# Side-chain replacements in a minibinder against a radical SAM domain protein

## The starting interface

The starting design was a helical minibinder of 94 residues, directed at a radical SAM domain protein from Desulfovibrionaceae.

Target sequence: MFEIPYVEIHTVDHCNNNCRWCHNYSPFCPEKEYEPRDYFPGLDILNGENFHLGAISLMGGEPFLHSDITRFAFQIYERYKRPMVITSNGFWLSEEAVRAYKDLWQLMSLVKISRYPTIEKRLGGYEEAYRIAMLIKEYNPHVRIQFPQKSIFNKLETFDQPREVKRFCGNSHCMALLRDMTVHRCGAGGYQRFAPEGMLSEGFKNCPHMSYDLKSFDYHDFVLWRSRFPLEACSYCNFSDRTPSVGWKVEKGHKPFNTDYELAYHYNLAKSMVIQENLEDAQRRAEFIRCNYGELPQVDVINGLVASQHGDMAGSLKAFSSALQKDSNNPDAKYFLDLLS

Starting binder: MFSLEQFKKFMEKLLDRKMEGFGENKELQNALKNIESLEDLLKFFELLLNFDGNDFMSIMTVKMLDLIEKAEKDGSMTLEEVVSKFVRKMMKYM

The predicted pose of the binder on its target:
């Protein structure tokens, strides 16, 4: 039985944190989320009788931007029963968010909360982020929580001319599964389609043996492919020598955060809290939105939903009407106002 | 079977290759040098889990912590048996 230490899958391609030198190229990715079933054909093979799959890693851009990350993780775990890892920049950390994800924590073996300088500062520093993150253990005392430092970053550089491969690259253990049933040996190579023009050298791009097509699966060929090192792409990559460690920076021409993605996240979380009948949490989230983003129609919609759950129909209709006054095309306000009228 | 000293040398080389900043972390280096028991080994890997590393090393560290905790709880393996199992496993992936 061949051992596969882990496989990583994207839950989304996009991220709210605009990191320079992101190896998944998230600042340049379109807004896109995936369904667990998109990965079933590939994962069924990798967790089949020929293999021992050590872990399934939920990644992407930022997994918590997924509209229902708990259900995503649940459907993967229920089908495969393998250790689950989730890697996040932690922008979402709050006591109520940890509570709202209580069922997610039950599924995790490892939660990685990466320490990006911009996010950590906004959270009030590492000690506060740590305190909130450790509340996860109240829901699963067996989960392990790691805080990878990201103030230092590995700067990828690629070349047009091949160079001697001087060292083993730890990224060669990576297995990135894409929705087309291909697996890739390196994230920088596997997600290269997202790299802006001119970022990657022609020598690095489209090298052979970076990927394997599971639609044409043969055990012997797969084992040879998986065991191959160096890859042709490694000759065009500075990671085949010592990689320069650089200070983390915002991507050139970007703001530090994508505030539209973050607002959408908080609004959807508040709506989810209402559906779960967690009205106090939903009200706190609406106040958070108001304090950090302003008197937006999203706040009115949440207030209207909370009012309706308390049986205050006049207050509910007034709140939805206020949302439409601010944004006459707000789809949620239109929907709920019509439903109640 | 690998001795404790062979394990320490293996780990120094592995961490120098796989984890940026190991050479500057005296706490982690001293924890490695001072391993004499399963309890010391557990403390070392707990420190290693909190040290910045690539995803492969993080996953292997979690598996090692689980192994050490099981060995402590049920007495199923000696210190040398645990470190030998880890070295053999890591060599398969290198």
């Amino acid at each position: 039985m061949f051992e596969i230490p882990y496989v990583e899958i994207h839950t989304v391609d996009h991220c709210n944190n605009n990191c320079r030198w992101c190896h998944n190229y998230s600042p340049f990715c379109p807004e896109k989320e995936y369904e667990p079933r998109d990965y079933f054909p590939g994962l069924d093979i990798l967790n089949g009788e020929n293999f021992h799959l050590g872990a399934i890693s939920l990644m992407g851009g930022e997994p918590f931007l997924h509209s229902d990350i708990t259900r995503f993780a649940f459907q993967i775990y229920e089908r495969y029963k393998r250790p689950m890892v989730i890697t996040s920049n932690g922008f979402w950390l709050s006591e109520e968010a940890v509570r709202a994800y209580k069922d997610l924590w039950q599924l995790m073996s490892l939660v990685k909360i990466s320490r990006y300088p911009t996010i950590e500062k906004r959270l009030g520093g590492y000690e506060e982020a740590y305190r909130i993150a450790m509340l996860i253990k109240e829901y699963n005392p067996h989960v392990r929580i790691q805080f990878p430092q990201k103030s230092i970053f590995n700067k990828l550089e690629t070349f047009d001319q091949p160079r001697e491969v001087k060292r083993f690259c730890g990224n060669s253990h990576c297995m990135a599964l894409l929705r087309d049933m291909t697996v890739h040996r390196c994230g920088a190579g596997g997600y290269q389609r997202f790299a802006p023009e001119g970022m990657l050298s022609e020598g690095f791009k489209n090298c052979p043996h970076m990927s394997y097509d599971l639609k044409s699966f043969d055990y012997h060929d797969f084992v040879l492919w998986r065991s191959r090192f160096p890859l042709e792409a490694c000759s065009y990559c500075n990671f085949s020598d010592r990689t320069p460690s650089v200070g983390w920076k915002v991507e050139k021409g970007h703001k530090p955060f994508n505030t539209d993605y973050e607002l959408a996240y908080h609004y959807n979380l508040a709506k989810s809290m209402v559906i779960q009948e967690n009205l106090e949490d939903a009200q706190r989230r609406a106040e958070f939105i108001r304090c950090n983003y302003g008197e937006l129609p999203q706040v009115d919609v949440i207030n209207g939903l909370v009012a309706s759950q308390h049986g205050d129909m006049a207050g509910s209709l007034k709140a939805f009407s206020s949302a439409l006054q601010k944004d006459s095309n707000n789809p949620d306000a239109k929907y709920f106002l019509d439903l109640l009228s | 079977m690998f001795s404790l000293e062979q394990f320490k040398k293996f780990m120094e080389k592995l961490l120098d290759r796989k984890m940026e900043g190991f050479g500057e972390n005296k706490e982690l280096q001293n924890a490695l040098k001072n391993i004499e028991s399963l309890e010391d080994l557990l403390k070392f890997f707990e420190l290693l889990l909190n040290f910045d590393g690539n995803d492969f090393m993080s996953i292997m560290t979690v598996k090692m912590l689980d192994l050490i905790e099981k060995a402590e709880k049920d007495g199923s393996m000696t210190l040398e048996e645990v470190v030998s199992k880890f070295v053999r496993k890591m060599m398969k992936y290198m």

All structures and effects on binding described here were computed by a prediction model, not measured.

The binder's helix 4 lay across several target strands, meeting Y6, L110, K112, R144 and Q146. Helix 3 also reached R144 and Q146, helix 5 met the target's E3 and P5, and helix 1 touched its F168. Each mutant was compared with its parent, the best design up to that point.

## Nonpolar contacts of helices 3 and 4

The first mutant, I59L, altered a helix 4 residue that rested on target Y6. Its predicted binding was judged worse than the parent's, and the model could not place it reliably. Leucine is as large and nonpolar as isoleucine but branches farther from the backbone, so shape probably mattered here.

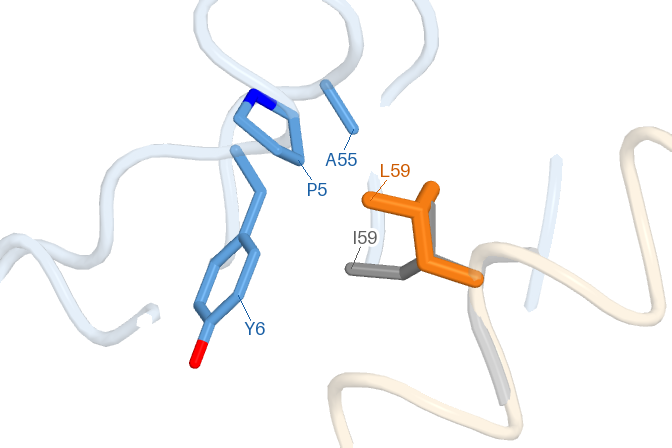
Binder I59L laid onto the parent's pose, with the old side chain in gray, the new one in orange and target P5, Y6 and A55 in blue. These views use one predicted model apiece and draw its polar contacts as dashes; the description keeps to bonds found in a majority of the models.

F56S replaced a helix 4 ring that lay against target P5 and H173. The mutant showed poorer predicted binding and had no dependable pose. A small, polar serine presumably could not cover the surface that phenylalanine had buried.

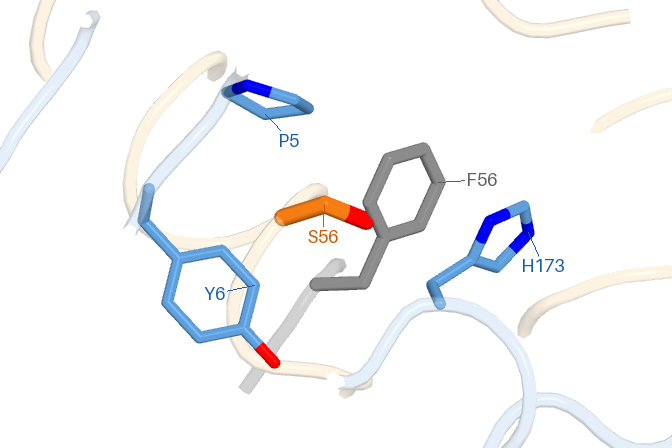
Binder F56S with target P5, Y6 and H173.

L49H changed a helix 3 leucine that contacted target R144 and Q146 and hydrogen-bonded to the latter through its backbone. The prediction was a probable impairment, with an uncertain placement. Histidine could in principle keep a backbone bond, which points to a poor fit of its polar ring.

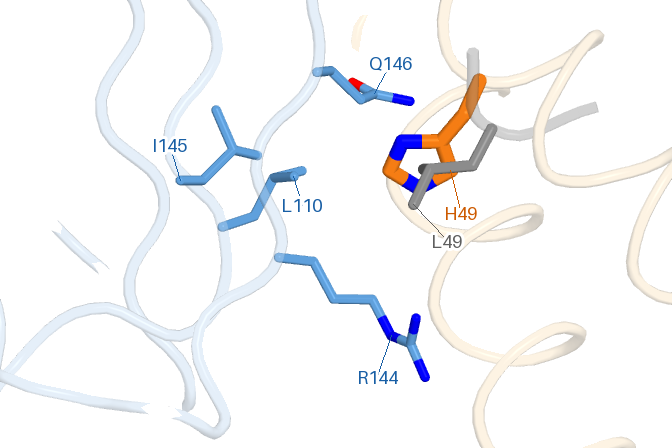
Binder L49H with target L110, R144, I145 and Q146.

L65H, in helix 4, altered another leucine leaning on target R144. It impaired modelled binding, again leaving no trustworthy pose. The hydrocarbon stem of arginine can act as a packing surface, which leucine may have suited better than histidine.

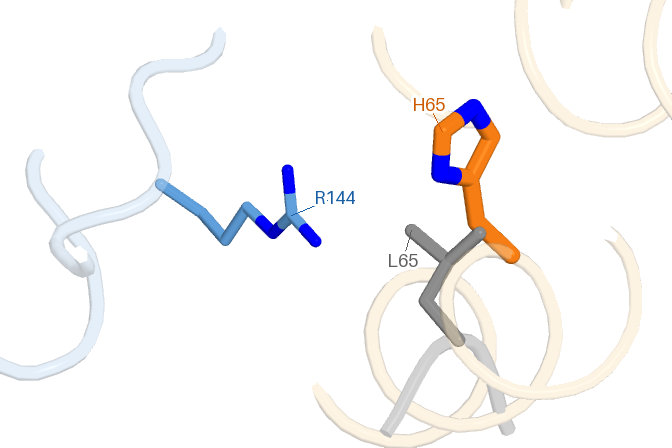
Binder L65H with target R144.

## Loops at the rim

N54Q lengthened a loop residue that only grazed target K112. The replacement was predicted to be neutral for binding. Glutamine reached target G170, while binder K18 lost contact with target F168, and these changes may have offset each other.

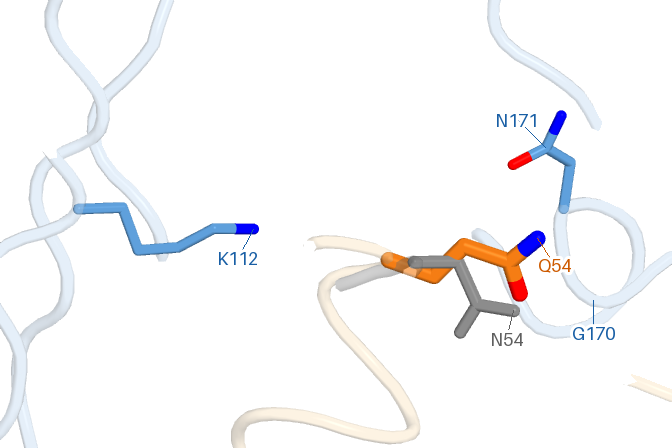
Binder N54Q with target K112, G170 and N171.

E20A removed a loop carboxylate that brushed target N154 and S245. It yielded a binder predicted to be equivalent to the parent, which was retained. Alanine made no lasting contact, although binder I59 met target V85 and binder K92 paired with target E3. The glutamate had apparently contributed little in this design.

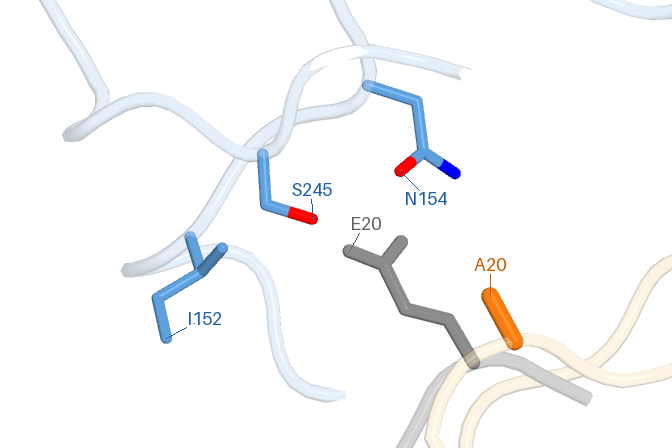
Binder E20A with target I152, N154 and S245.

## Around target P5, Y6 and K112

The next mutant combined D55Q and Y93H. In helix 4, D55 lay on target Y6 and formed a salt bridge with K112, but sat near the like charge of E8. In helix 5, Y93 contacted target E3 and P5, with a hydrogen bond to E3 and a backbone bond to H173. Predicted binding was judged better, and this mutant became the parent.

Q55 stayed on target Y6 and hydrogen-bonded to S57 and K112, while H93 kept the E3 and P5 contacts but not the bond to H173. A neutral amide plausibly relieved repulsion from target E8, although neither replacement was tested alone.

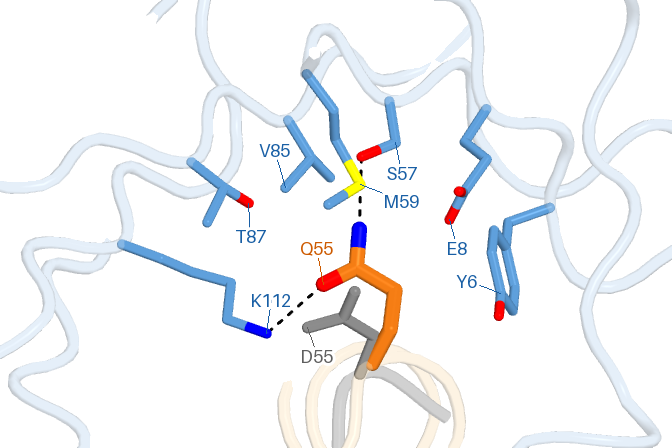
Binder D55Q with target Y6, E8, S57, M59, V85, T87 and K112.

F56L returned to the ring against target P5 and H173. The mutant showed essentially unchanged predicted binding and was not carried forward. Leucine kept both contacts. Elsewhere, binder I59 and K63 engaged target A55 and G54, respectively, while binder D16 and R17 lost bonds to target R242 and R167. Together with the serine result, this suggested a need for nonpolar bulk more than aromaticity.

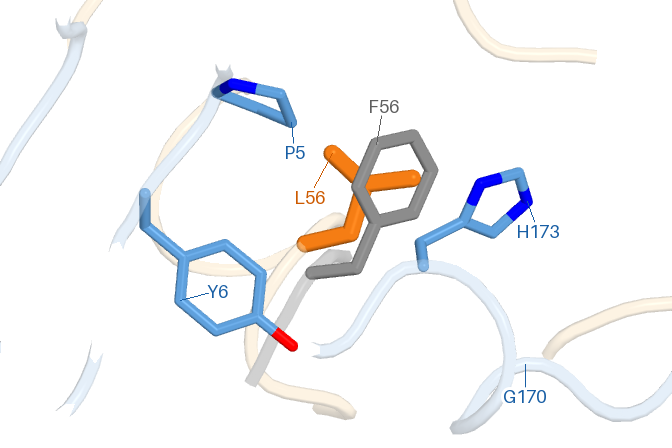
Binder F56L with target P5, Y6, G170 and H173.

L49Y, D52I, Q55K and F56L were then made together. Binder L49 and the loop residue D52 had backbone bonds to target Q146, Q55 bonded to target S57 and K112, and F56 covered target P5 and H173. The prediction was a severe impairment, with no credible pose. Since F56L alone was tolerated, suspicion fell on the others. Lysine near target K112 could be repelled, and tyrosine might crowd Q146.

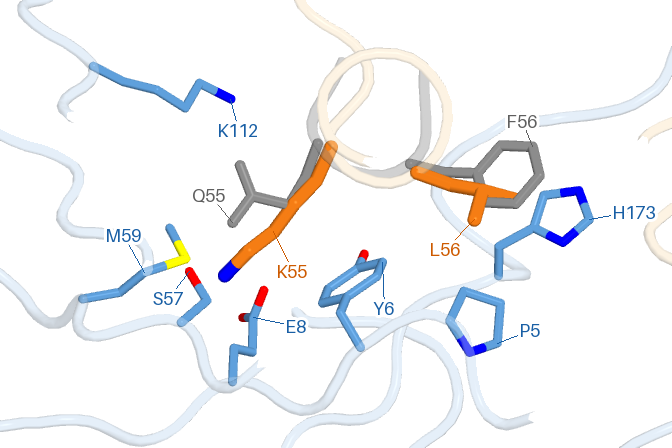
Binder Q55K and F56L laid onto the parent's pose, with target P5, Y6, E8, S57, M59, K112 and H173.

## Helix 4 and the loops around it

Another mutant joined F56L with V62L, K63R and L65N. Beyond F56's contacts with target P5 and H173, V62 sat against target L110 and R144, K63 skimmed target G54, and L65 leaned on R144. The set sharply impaired modelled binding, and no reliable complex emerged. Crowding at position 62 or lost nonpolar contact at 65 might have been responsible, but the effects could not be separated.

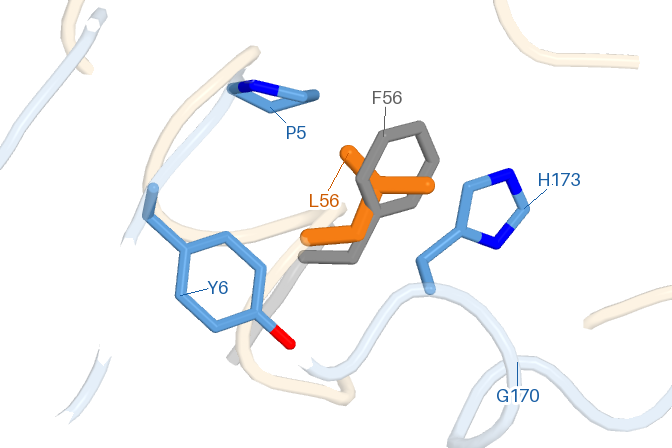
Binder F56L with target P5, Y6, G170 and H173.

E20R, N54K, E69R and M94I came next. The loop residues E20 and N54 lightly touched the target, near R167 and K112 among others, E69 in helix 4 formed a salt bridge with target R144, and M94 had no consistent partner. The combination was predicted to be strongly unfavorable and could not be placed with confidence. Adding positive charge beside these basic target residues was a likely cause, though no single replacement could be blamed.

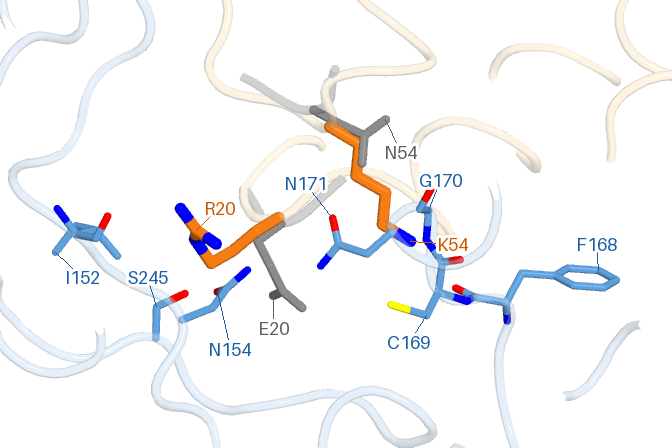
Binder E20R and N54K laid onto the parent's pose, with target I152, N154, F168, C169, G170, N171 and S245.

V62Q altered only the valine against target L110 and R144. It yielded a much looser binder in the prediction, without a settled pose. A longer, polar side chain probably fitted badly here, and burying an amide against leucine would leave its hydrogen-bonding groups unsatisfied.

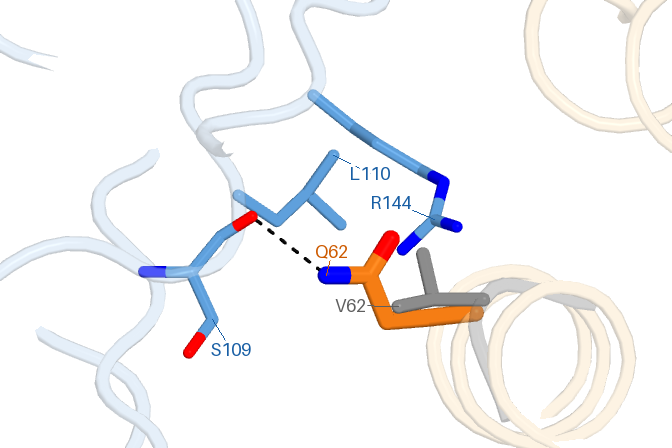
Binder V62Q with target S109, L110 and R144.

N50K, D52A, F56H and H93L formed the next mutant. Binder N50, in helix 3, had grazed target I145, Q146 and F147, and D52 had its backbone bond to Q146. F56 had covered target P5 and H173, and H93 had contacted target E3 and P5. Predicted binding was judged worse, and the pose was uncertain. Leucine could not keep a side-chain hydrogen bond to E3, and histidine made position 56 more polar, but either explanation remained conjecture.

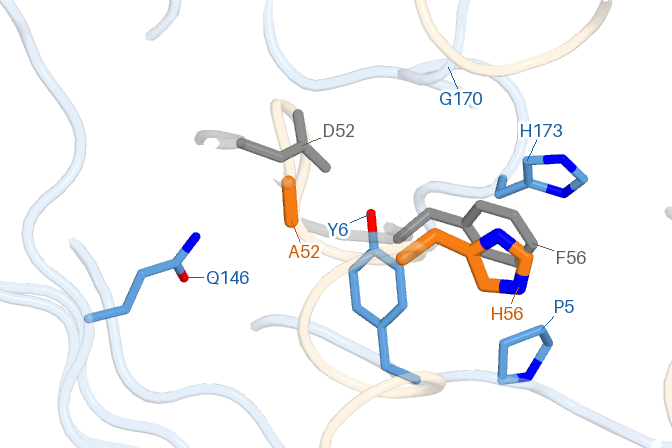
Binder F56H and D52A with target P5, Y6, Q146, G170 and H173.

## The target's basic residues

G53D added a side chain to a loop residue whose backbone hydrogen-bonded to target K112. The mutant showed better predicted binding and became the parent. Aspartate preserved that bond, rested on target P148 and formed a salt bridge with K150, the likeliest source of the gain. Binder N54 also bonded to the backbone of target G170 and binder I59 reached target A55, while binder D16 and R17 lost their bonds to target R242 and R167.

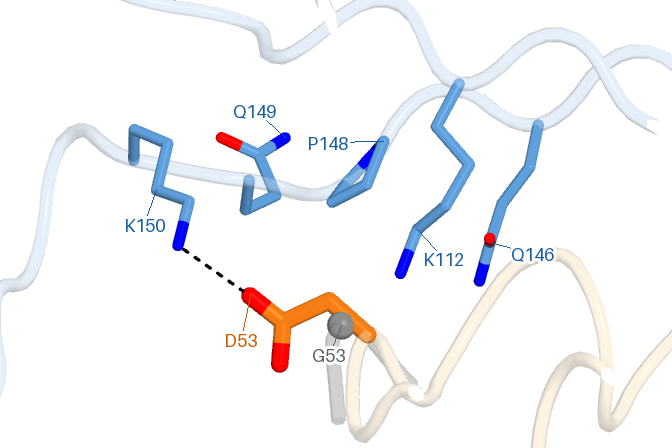
Binder G53D with target K112, Q146, P148, Q149 and K150.

E20N and E69Y together replaced glutamates that, in this parent, formed salt bridges with target R167 and R144, respectively. The prediction was a probable impairment. N20 hydrogen-bonded to target N154 and R167, but Y69 found no steady partner. The bonds of binder D16 and R17 returned, while the recent contacts of N54 and I59 disappeared. Loss of charge pairing, perhaps chiefly at R144, was a reasonable but unisolated explanation.

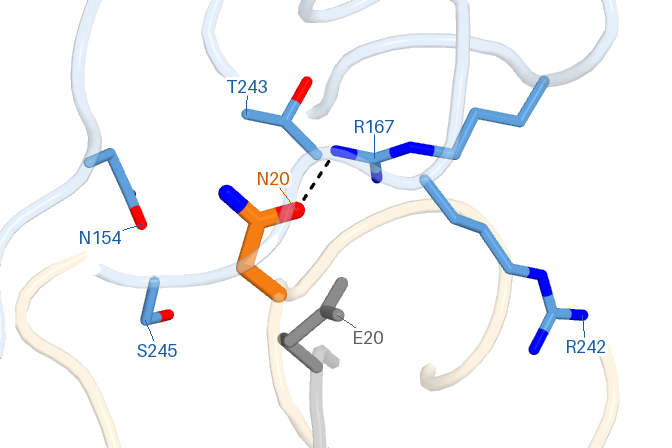
Binder E20N with target N154, R167, R242, T243 and S245.

E69D shortened the acid paired with target R144. It improved modelled binding and was carried forward. The salt bridge persisted and no new contact appeared, so the contacts did not explain the gain, although a shorter side chain may lose less freedom on pairing.

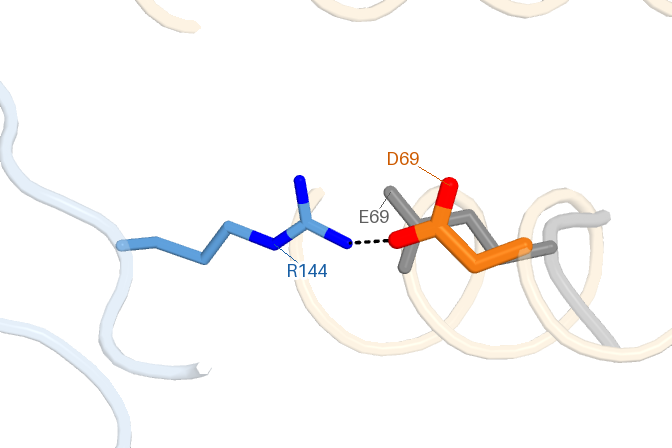
Binder E69D with target R144.

E20D, S37T, N50Q and V82I were introduced together. Binder E20 had paired with target R167 and rested on T243, N50 had brushed target F147, and neither S37, in a loop, nor V82, in helix 5, had a regular target contact. The prediction was a probable improvement, and all were kept. D20 merely grazed target R242, and the other new residues made no persistent contact. Binder H93 gained a backbone bond to target H173, while binder K92 lost a salt bridge to target E3. These changes offered no clear explanation for the benefit.

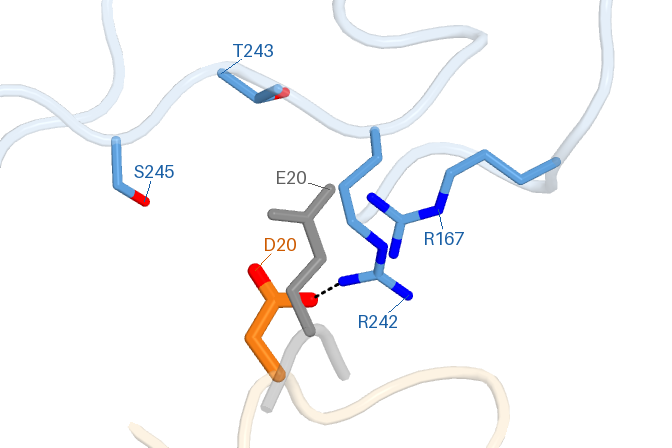
Binder E20D with target R167, R242, T243 and S245.

## The resulting interface

This last mutant was the best overall, carrying E20D, S37T, N50Q, G53D, D55Q, E69D, V82I and Y93H. It was predicted to bind far better than the starting design, with a confidently modelled interface.

Final binder: MFSLEQFKKFMEKLLDRKMDGFGENKELQNALKNIETLEDLLKFFELLLQFDDNQFMSIMTVKMLDLIDKAEKDGSMTLEEIVSKFVRKMMKHM

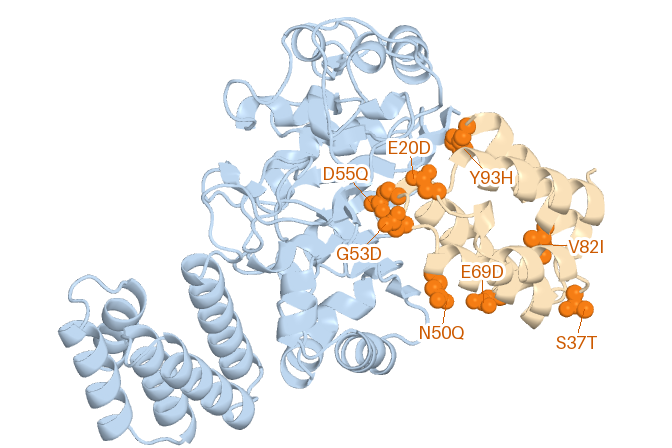
The whole final complex, with the target in pale blue, the binder in pale orange and side chains that differ from the start as orange spheres.

The predictions favored a closely fitted nonpolar core on the binder: phenylalanine or leucine at 56 against target P5 and H173, isoleucine at 59 on target Y6, valine at 62 against target L110, and leucines at 49 and 65 along target R144. Polar replacements at 49, 56, 62 and 65 were disfavored, as was even the isomeric leucine at 59.

Around that core, the predictions favored acids facing basic target residues, with binder D53 at K150 and binder D66 and D69 at R144. The preferred design also placed a neutral glutamine at 55, near target E8 and K112, used binder K89 and H93 to engage target E3, and held target Q146 through binder S58 and the backbones of L49 and D52. Although the evidence came from combined replacements, the predictions argued against removing the acid at 69 or adding positive charge near target K112, R144 and R167.